The target was a DUF6471 domain-containing protein from Betaproteobacteria, a family whose name marks it as a domain of unknown function; the chain used here may be one domain of it.

Target sequence: MSEKIAPWASLAARVVRVALMRKDVGYAELARRLATTFGMHEDEKALASRVALGRVRLELFLQILHVIDAEPPMLWQTAFDVATPWEERAKAVILSEIRQIPPVSIDELVARLTTLGASFTQKTLAAHVTSGNLFLPDFLRCLVILRSRSLDAFIEYRDLVSAAASTPASGD

The site was a largely apolar surface built from several helices and the loops between them. Target residues L95, I98, I106, L109, V110, L113, I145 and L146 supplied greasy side chains, R99 and R141 supplied positive charge, and loop residues such as I101, G117 and F120 lined the edges. The binder was a 72-residue minibinder with three helices, of which helix 1 made most of the contacts.

Starting binder sequence: SSESISGLAFILILIRQFESPGGKPSDEDLKKFAEWAKSQNVPDAEEIYREVVKNFVSPEAQERAYKAYDEA

Predicted starting complex, target first:
């Protein structure tokens, strides 16, 4: 049994599979719809493998929800209603989630930045979060931090919390 | 690790600070953020500053942010 798949990748795969299952859409049909609507050339096997490995960007997840006619979370409706490129809709989704927490003062922010000091080493992840260009596993981590229930239709929130509580110390 | 989770939480809070309301931070906030970014307490602070300003500060306020950075 391979232990190279992170718990978050497995959870991201489950989110996609549950979304498909609720609409009775298999990977062959999904690949066909993505090709028809977005010109994506990935075949059934490649798509299934990418989902299983959690290599689904938030943008692709939103495109999947769109082509299977899934109802997006209420909080994301504005992002789906606006005729903008899908990468901008992904940014709008992460922003809608971030807006749910109250802001902190700039003094508190600066104090936290000073405390974190040299331990802050995730600049690539920072760039992905700020642009909305992040993989679904990392988006799920954001949802736990933000205490967001937006994906309750697809995965139990407590499963996300459990993954966060049991995340190994590797990768610091 | 707890460090990875803390870093992500920090990024989310940082974005929240500058996105609301409509990405129009006060001159005082911009000065303090620019001073932090130039302090070099975090190796990537300048890159983080620029990405946040570019992506979440309104175009109207971006010029104020860049001026604050230059003056810091």

Structures and outcomes alike were computed, and no binding was measured. Each mutant was built on the template, the best design so far, and its changes were carried forward only if it was predicted to be better.

The first mutant combined A9V, F10Q and I13L, all on helix 1 of the binder. Against the target it was predicted to be a large regression from the template. In the template, A9 touched target I145, F10 lay against target L113, L116 and F120, and I13 made light contact with V104, L109 and R112. The mutant gave no reliable pose, so its new contacts are unknown. Placing polar glutamine among apolar target residues may have contributed.

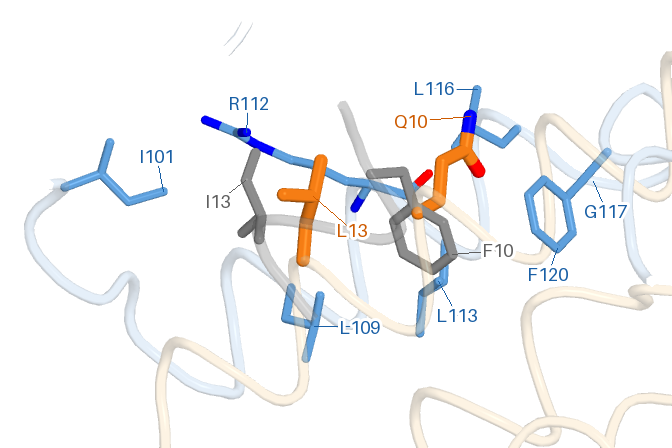
Close-up of F10→Q and I13→L, with the old side chains in gray, the new ones in orange and target residues including L109, L113, L116 and F120 in blue. In every panel, a dashed line is a polar contact in that particular model; the description keeps to bonds found in a majority of the models.

The second mutant carried I15L (helix 1), D29N (helix 2) and V52E (helix 3). Its affinity probably sank far below the template's. Binder I15 had sat against target I98, V129 and T130, D29 against I106, and V52 only lightly against T130. No dependable model of the mutant's interface emerged. The new glutamate put a charge beside a mostly apolar patch, a possible cost, though the three changes were not separated.

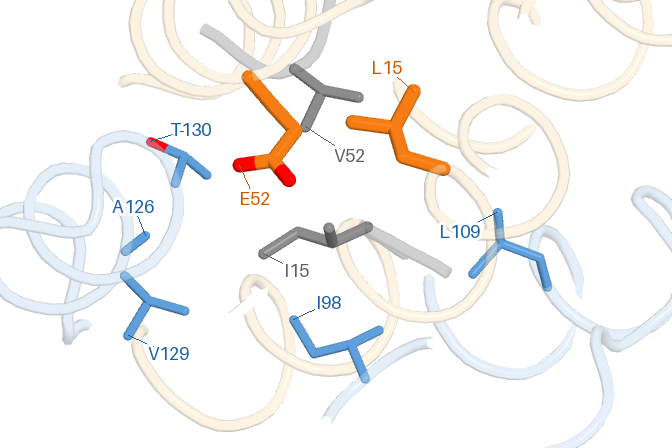
Close-up of V52→E and I15→L, with target residues I98, A126, V129 and T130 drawn.

The third mutant paired L12E on helix 1 with N55D on helix 3. Recognition of the target was predicted to be much poorer. Binder L12 had been buried against target I98, C142, I145 and L146, while N55 touched T130. The mutant's pose could not be trusted, but a charged glutamate would be expected to suit that greasy pocket badly.

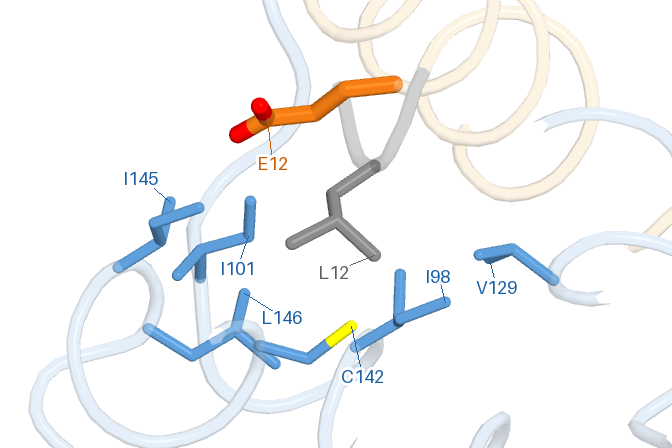
Close-up of L12→E, with target residues I98, C142, I145 and L146 drawn.

The fourth mutant held I5V in the N-terminal loop, F10A on helix 1 and D29F on helix 2. Relative to the template, its predicted affinity for the target was greatly lowered. In the template, I5 met target I145, F10 covered L113, L116 and F120, and D29 lay near I106. The model left the mutant's contacts unresolved. Two of the changes trimmed apolar side chains, which probably gave up buried surface.

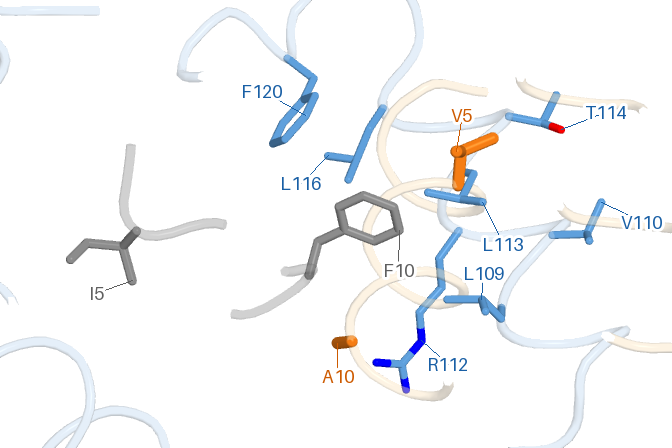
Close-up of I5→V and F10→A, with target residues L113, T114, L116 and F120 drawn.

The fifth mutant introduced S1K at the N-terminus and K32L on helix 2, and what resulted was a large predicted decline in binding. Binder S1 had only grazed target T167, whereas K32 lay along I106 and D107 and formed a salt bridge with D107. Leucine cannot form that salt bridge, which is a plausible part of the loss, although the mutant had no pose firm enough to confirm it.

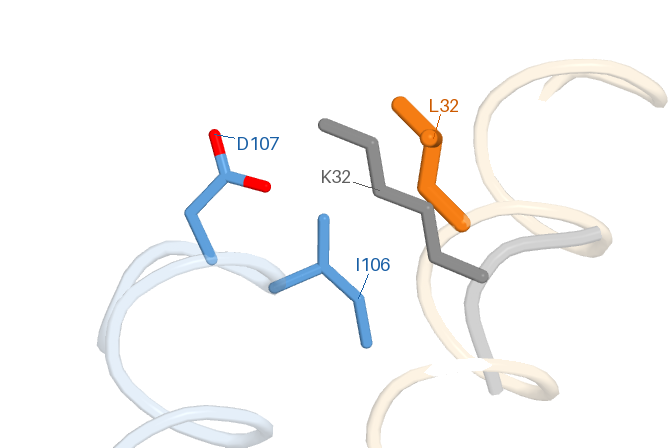
Close-up of K32→L, with target residues I106 and D107 drawn.

The sixth mutant bore R16L on helix 1, W36Y on helix 2 and N55D on helix 3, and was predicted to underperform the template by a wide margin. The template's R16 had lain across target I98, R99, I101 and P103 and hydrogen-bonded to the backbone of I101; W36 had covered V110 and L113, and N55 had touched T130. No trustworthy pose was obtained. Leucine could not replace arginine's hydrogen bond, which may have mattered.

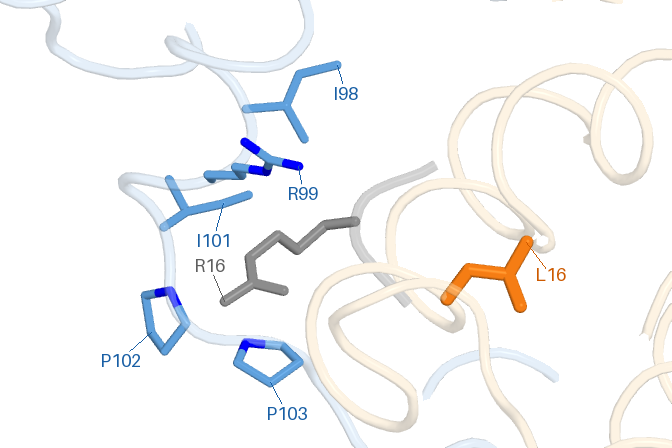
Close-up of R16→L, with target residues I98, R99, I101 and P103 drawn.

The seventh mutant joined E19W, in the loop after helix 1, to W36I on helix 2. It was predicted to bring about no change from the template, which therefore stayed as it was. W19 still lay against target L95 and R99 but without glutamate's salt bridge to R99. I36 kept V110, gained I106 and gave up L113, and binder R16 lost its contact with R99. Both new side chains were apolar, which probably let them keep a place on this greasy surface.

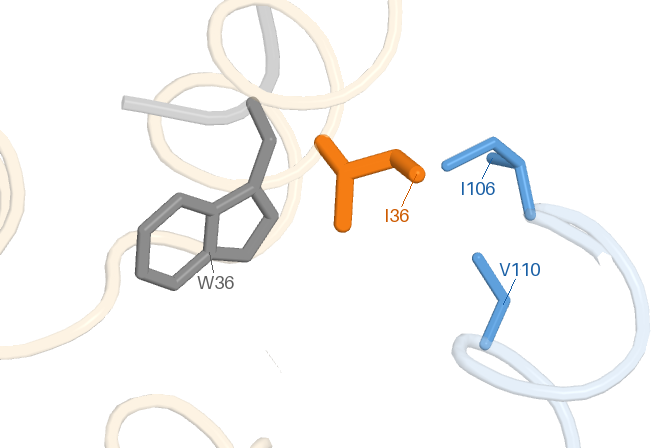
Close-up of W36→I, with target residues I106 and V110 drawn.

The eighth mutant contained G7A on helix 1, L30I on helix 2 and N55Q on helix 3. Its affinity probably rose far above the template's, and all three changes were carried forward. The altered residues themselves explained little: A7 still only brushed target F120, I30 made no lasting contact, and Q55 touched T130 just as N55 had. Instead the whole pose shifted. Binder I13 gained V110, R16 gained L109 but lost R99 and P103, E51 gained A126, and E19 lost L95. The contacts do not show which change was responsible.

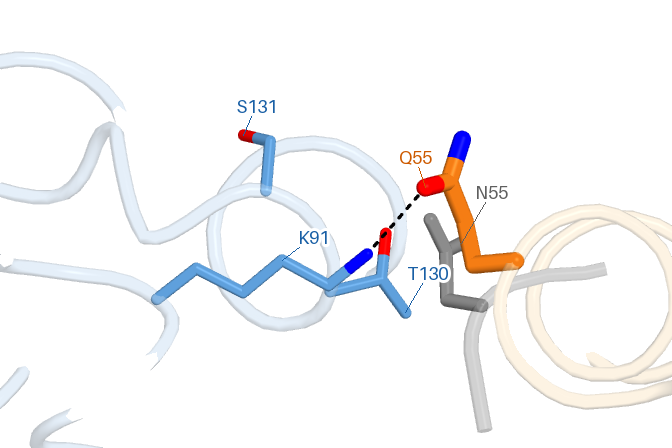
Close-up of N55→Q, with target residues K91, T130 and S131 drawn.

The ninth mutant, on this new template, had D44Y in the loop before helix 3 and E51H on helix 3. Recognition of the target was predicted to be intact, neither better nor worse, and the changes were not kept. Y44 settled against target T121 and K123, where D44 had made only light contact with K123. H51 stayed on A126 and A127, kept the hydrogen bond to T130 and lay against that residue too. Elsewhere, binder Q55 lost T130 and F56 lost K91, so gains and losses may have offset one another.

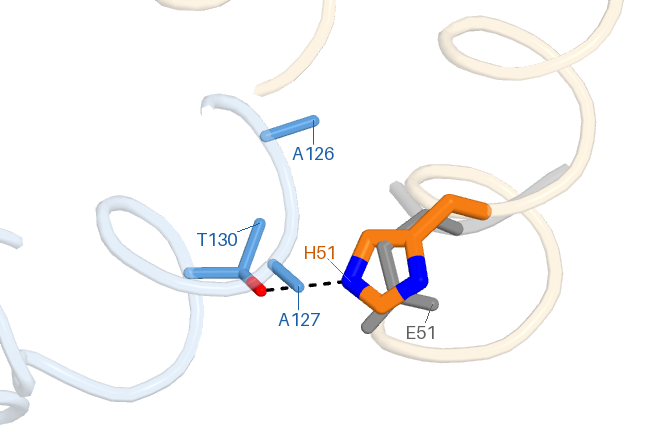
Close-up of E51→H, with target residues A126, A127 and T130 drawn.

The tenth mutant combined S6T in the N-terminal loop, Q17P on helix 1 and E19K in the following loop. Relative to the template, its predicted affinity was greatly lowered. Binder E19 had formed a salt bridge with target R99, Q17 had lain against I106 and L109, and S6 had made only slight contacts. The mutant's pose was unreliable, but lysine would set positive charge against positive R99, a likely penalty.

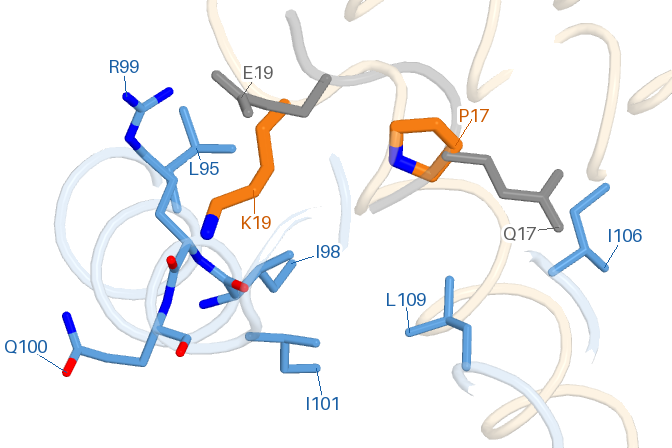
Close-up of E19→K and Q17→P, with target residues L95, R99, I106 and L109 drawn.

The eleventh mutant introduced L8F on helix 1 together with D44Y, and the result was a predicted decline in binding. F8 kept all of L8's target contacts, L125, R141, C142 and I145, and added F120 and D138. Y44 again reached T121 and K123, and binder P43 gained T121. More contacts thus accompanied a poorer prediction. The bulkier ring may have fitted less comfortably, but the contacts do not establish this.

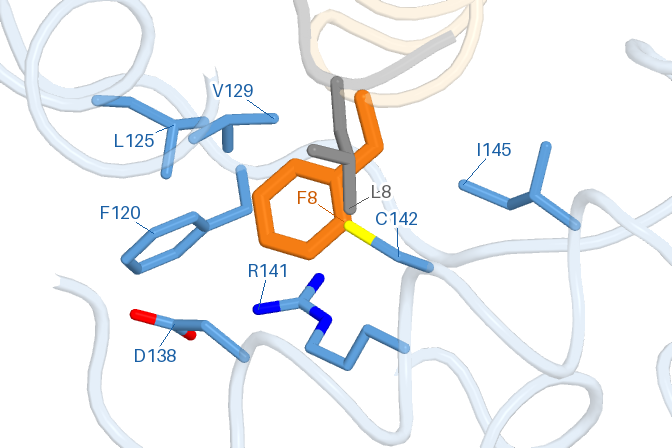
Close-up of L8→F, with target residues F120, L125, D138, R141 and I145 drawn.

The twelfth mutant carried E3Y and I5L in the N-terminal loop and E51N on helix 3, and was predicted to underperform the template. Y3, like E3, found no lasting partner. L5 exchanged target T114 for V110 and L113, while N51 lost A126, A127 and the hydrogen bond to T130. The pose moved as well: binder L8 gave up R141, C142 and I145 for L113, and A9 turned to I106 and L109. Losing so many established contacts probably outweighed the new ones.

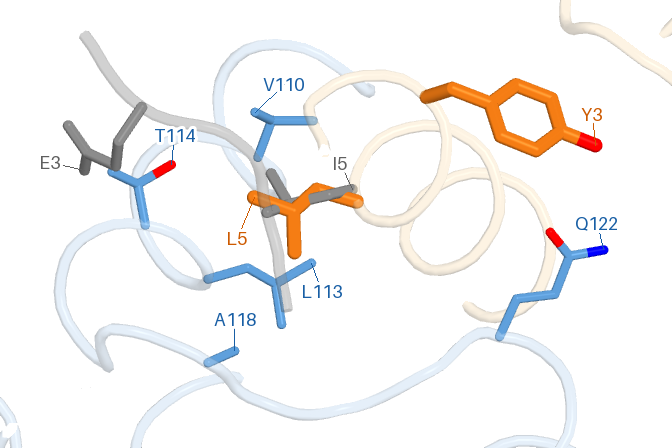
Close-up of I5→L and E3→Y, with target residues V110, L113 and T114 drawn.

The thirteenth mutant paired A9L with R16L, both on helix 1, and was predicted to be a large regression from the template. Binder A9 had touched target I145; R16 had rested on I98, I101 and L109 and hydrogen-bonded to the backbone of I101. No credible pose was found. As in the sixth mutant, leucine could not supply that hydrogen bond, though here the larger side chain at position 9 was an equally possible cause.

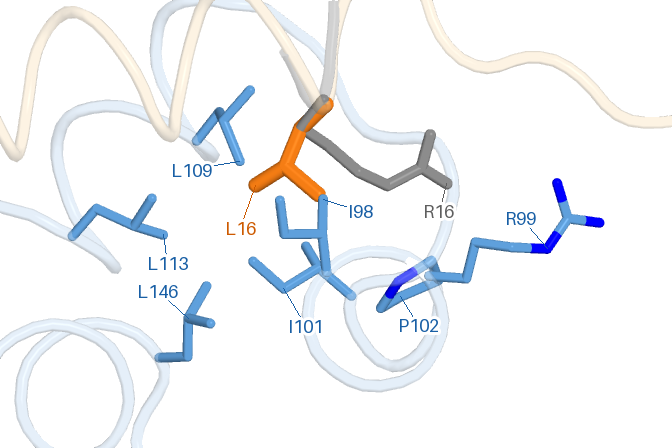
Close-up of R16→L, with target residues I98, I101 and L109 drawn.

The fourteenth mutant contained R16M and Q17L on helix 1. Its affinity probably sank below the template's. M16 kept target I98, I101 and L109 and added L113, but lost the hydrogen bond to I101. L17 held the same I106 and L109 as Q17 had, and binder E19 gained L95. Apolar contact was thus preserved, so the missing hydrogen bond is a reasonable suspect.

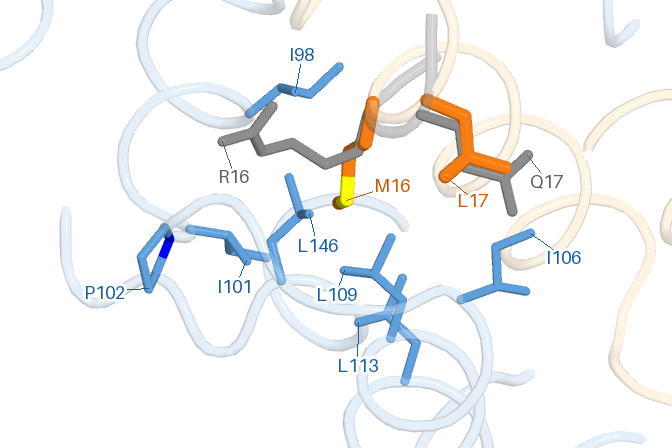
Close-up of R16→M and Q17→L, with target residues I98, I101, I106, L109 and L113 drawn.

The fifteenth mutant joined A9V to Q17F, both on helix 1. Recognition of the target was predicted to be better, and both changes were carried forward. V9 kept target I145 and added L113, T114 and G117, whereas F17 lost Q17's contacts with I106 and L109. Binder S6 gained F120 and a hydrogen bond to the backbone of G117. Some contacts of L8, I11 and L12 were lost. Valine's larger apolar side chain probably helped fill the space beside I145, but the pair was not separated.

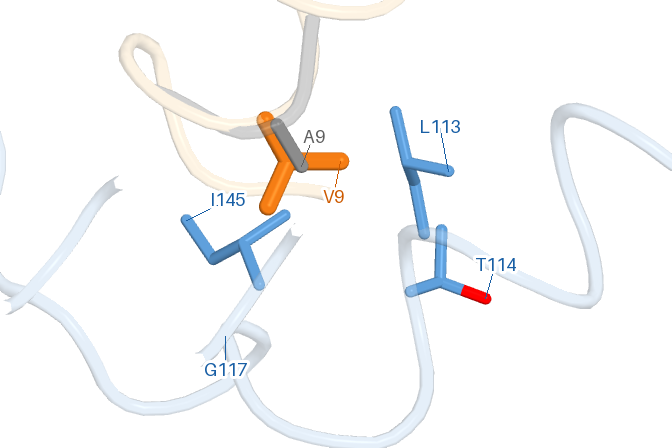
Close-up of A9→V, with target residues L113, T114, G117 and I145 drawn.

This last mutant was the best design overall, with a large predicted improvement over the start. It differed from the starting binder by G7A, A9V, Q17F, L30I and N55Q.

Final binder sequence: SSESISALVFILILIRFFESPGGKPSDEDIKKFAEWAKSQNVPDAEEIYREVVKQFVSPEAQERAYKAYDEA

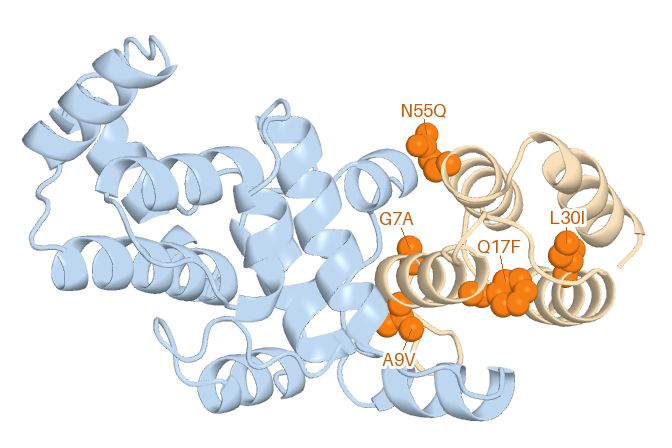
The whole final complex, with the target in pale blue, the binder in pale orange and the side chains that differ from the start as orange spheres.

Taken together, the predictions favored a binder whose helix 1 presented a mostly apolar face to this target. L8, L12 and I15 met the surface around I98, V129, C142 and I145, and mutants that altered any of them fared worse, most severely with glutamate at position 12, though always alongside other changes. Position 9 favored a modest side chain: valine appeared in both a failed and a successful combination, leucine only in a failed one. F10 was best left aromatic, since both glutamine and alanine accompanied large losses.

Polar groups were favored at particular places. R16 appeared to need its hydrogen bond to the backbone of I101, as neither leucine nor methionine served in its place. Position 19, facing R99, tolerated glutamate or tryptophan, but lysine came with a large loss. At position 55, beside T130, glutamine belonged to a successful set and aspartate only to failed ones. Position 51 accepted glutamate or histidine, while asparagine accompanied a decline. On helix 2, position 36 accepted tryptophan or isoleucine against V110.

The predictions therefore advised against charge in the greasy pocket, positive charge facing R99, and the loss of R16. They also cautioned against counting contacts alone, since L8F gained several in a mutant predicted to bind less well. Because most changes were tried in company, these remain tendencies rather than rules.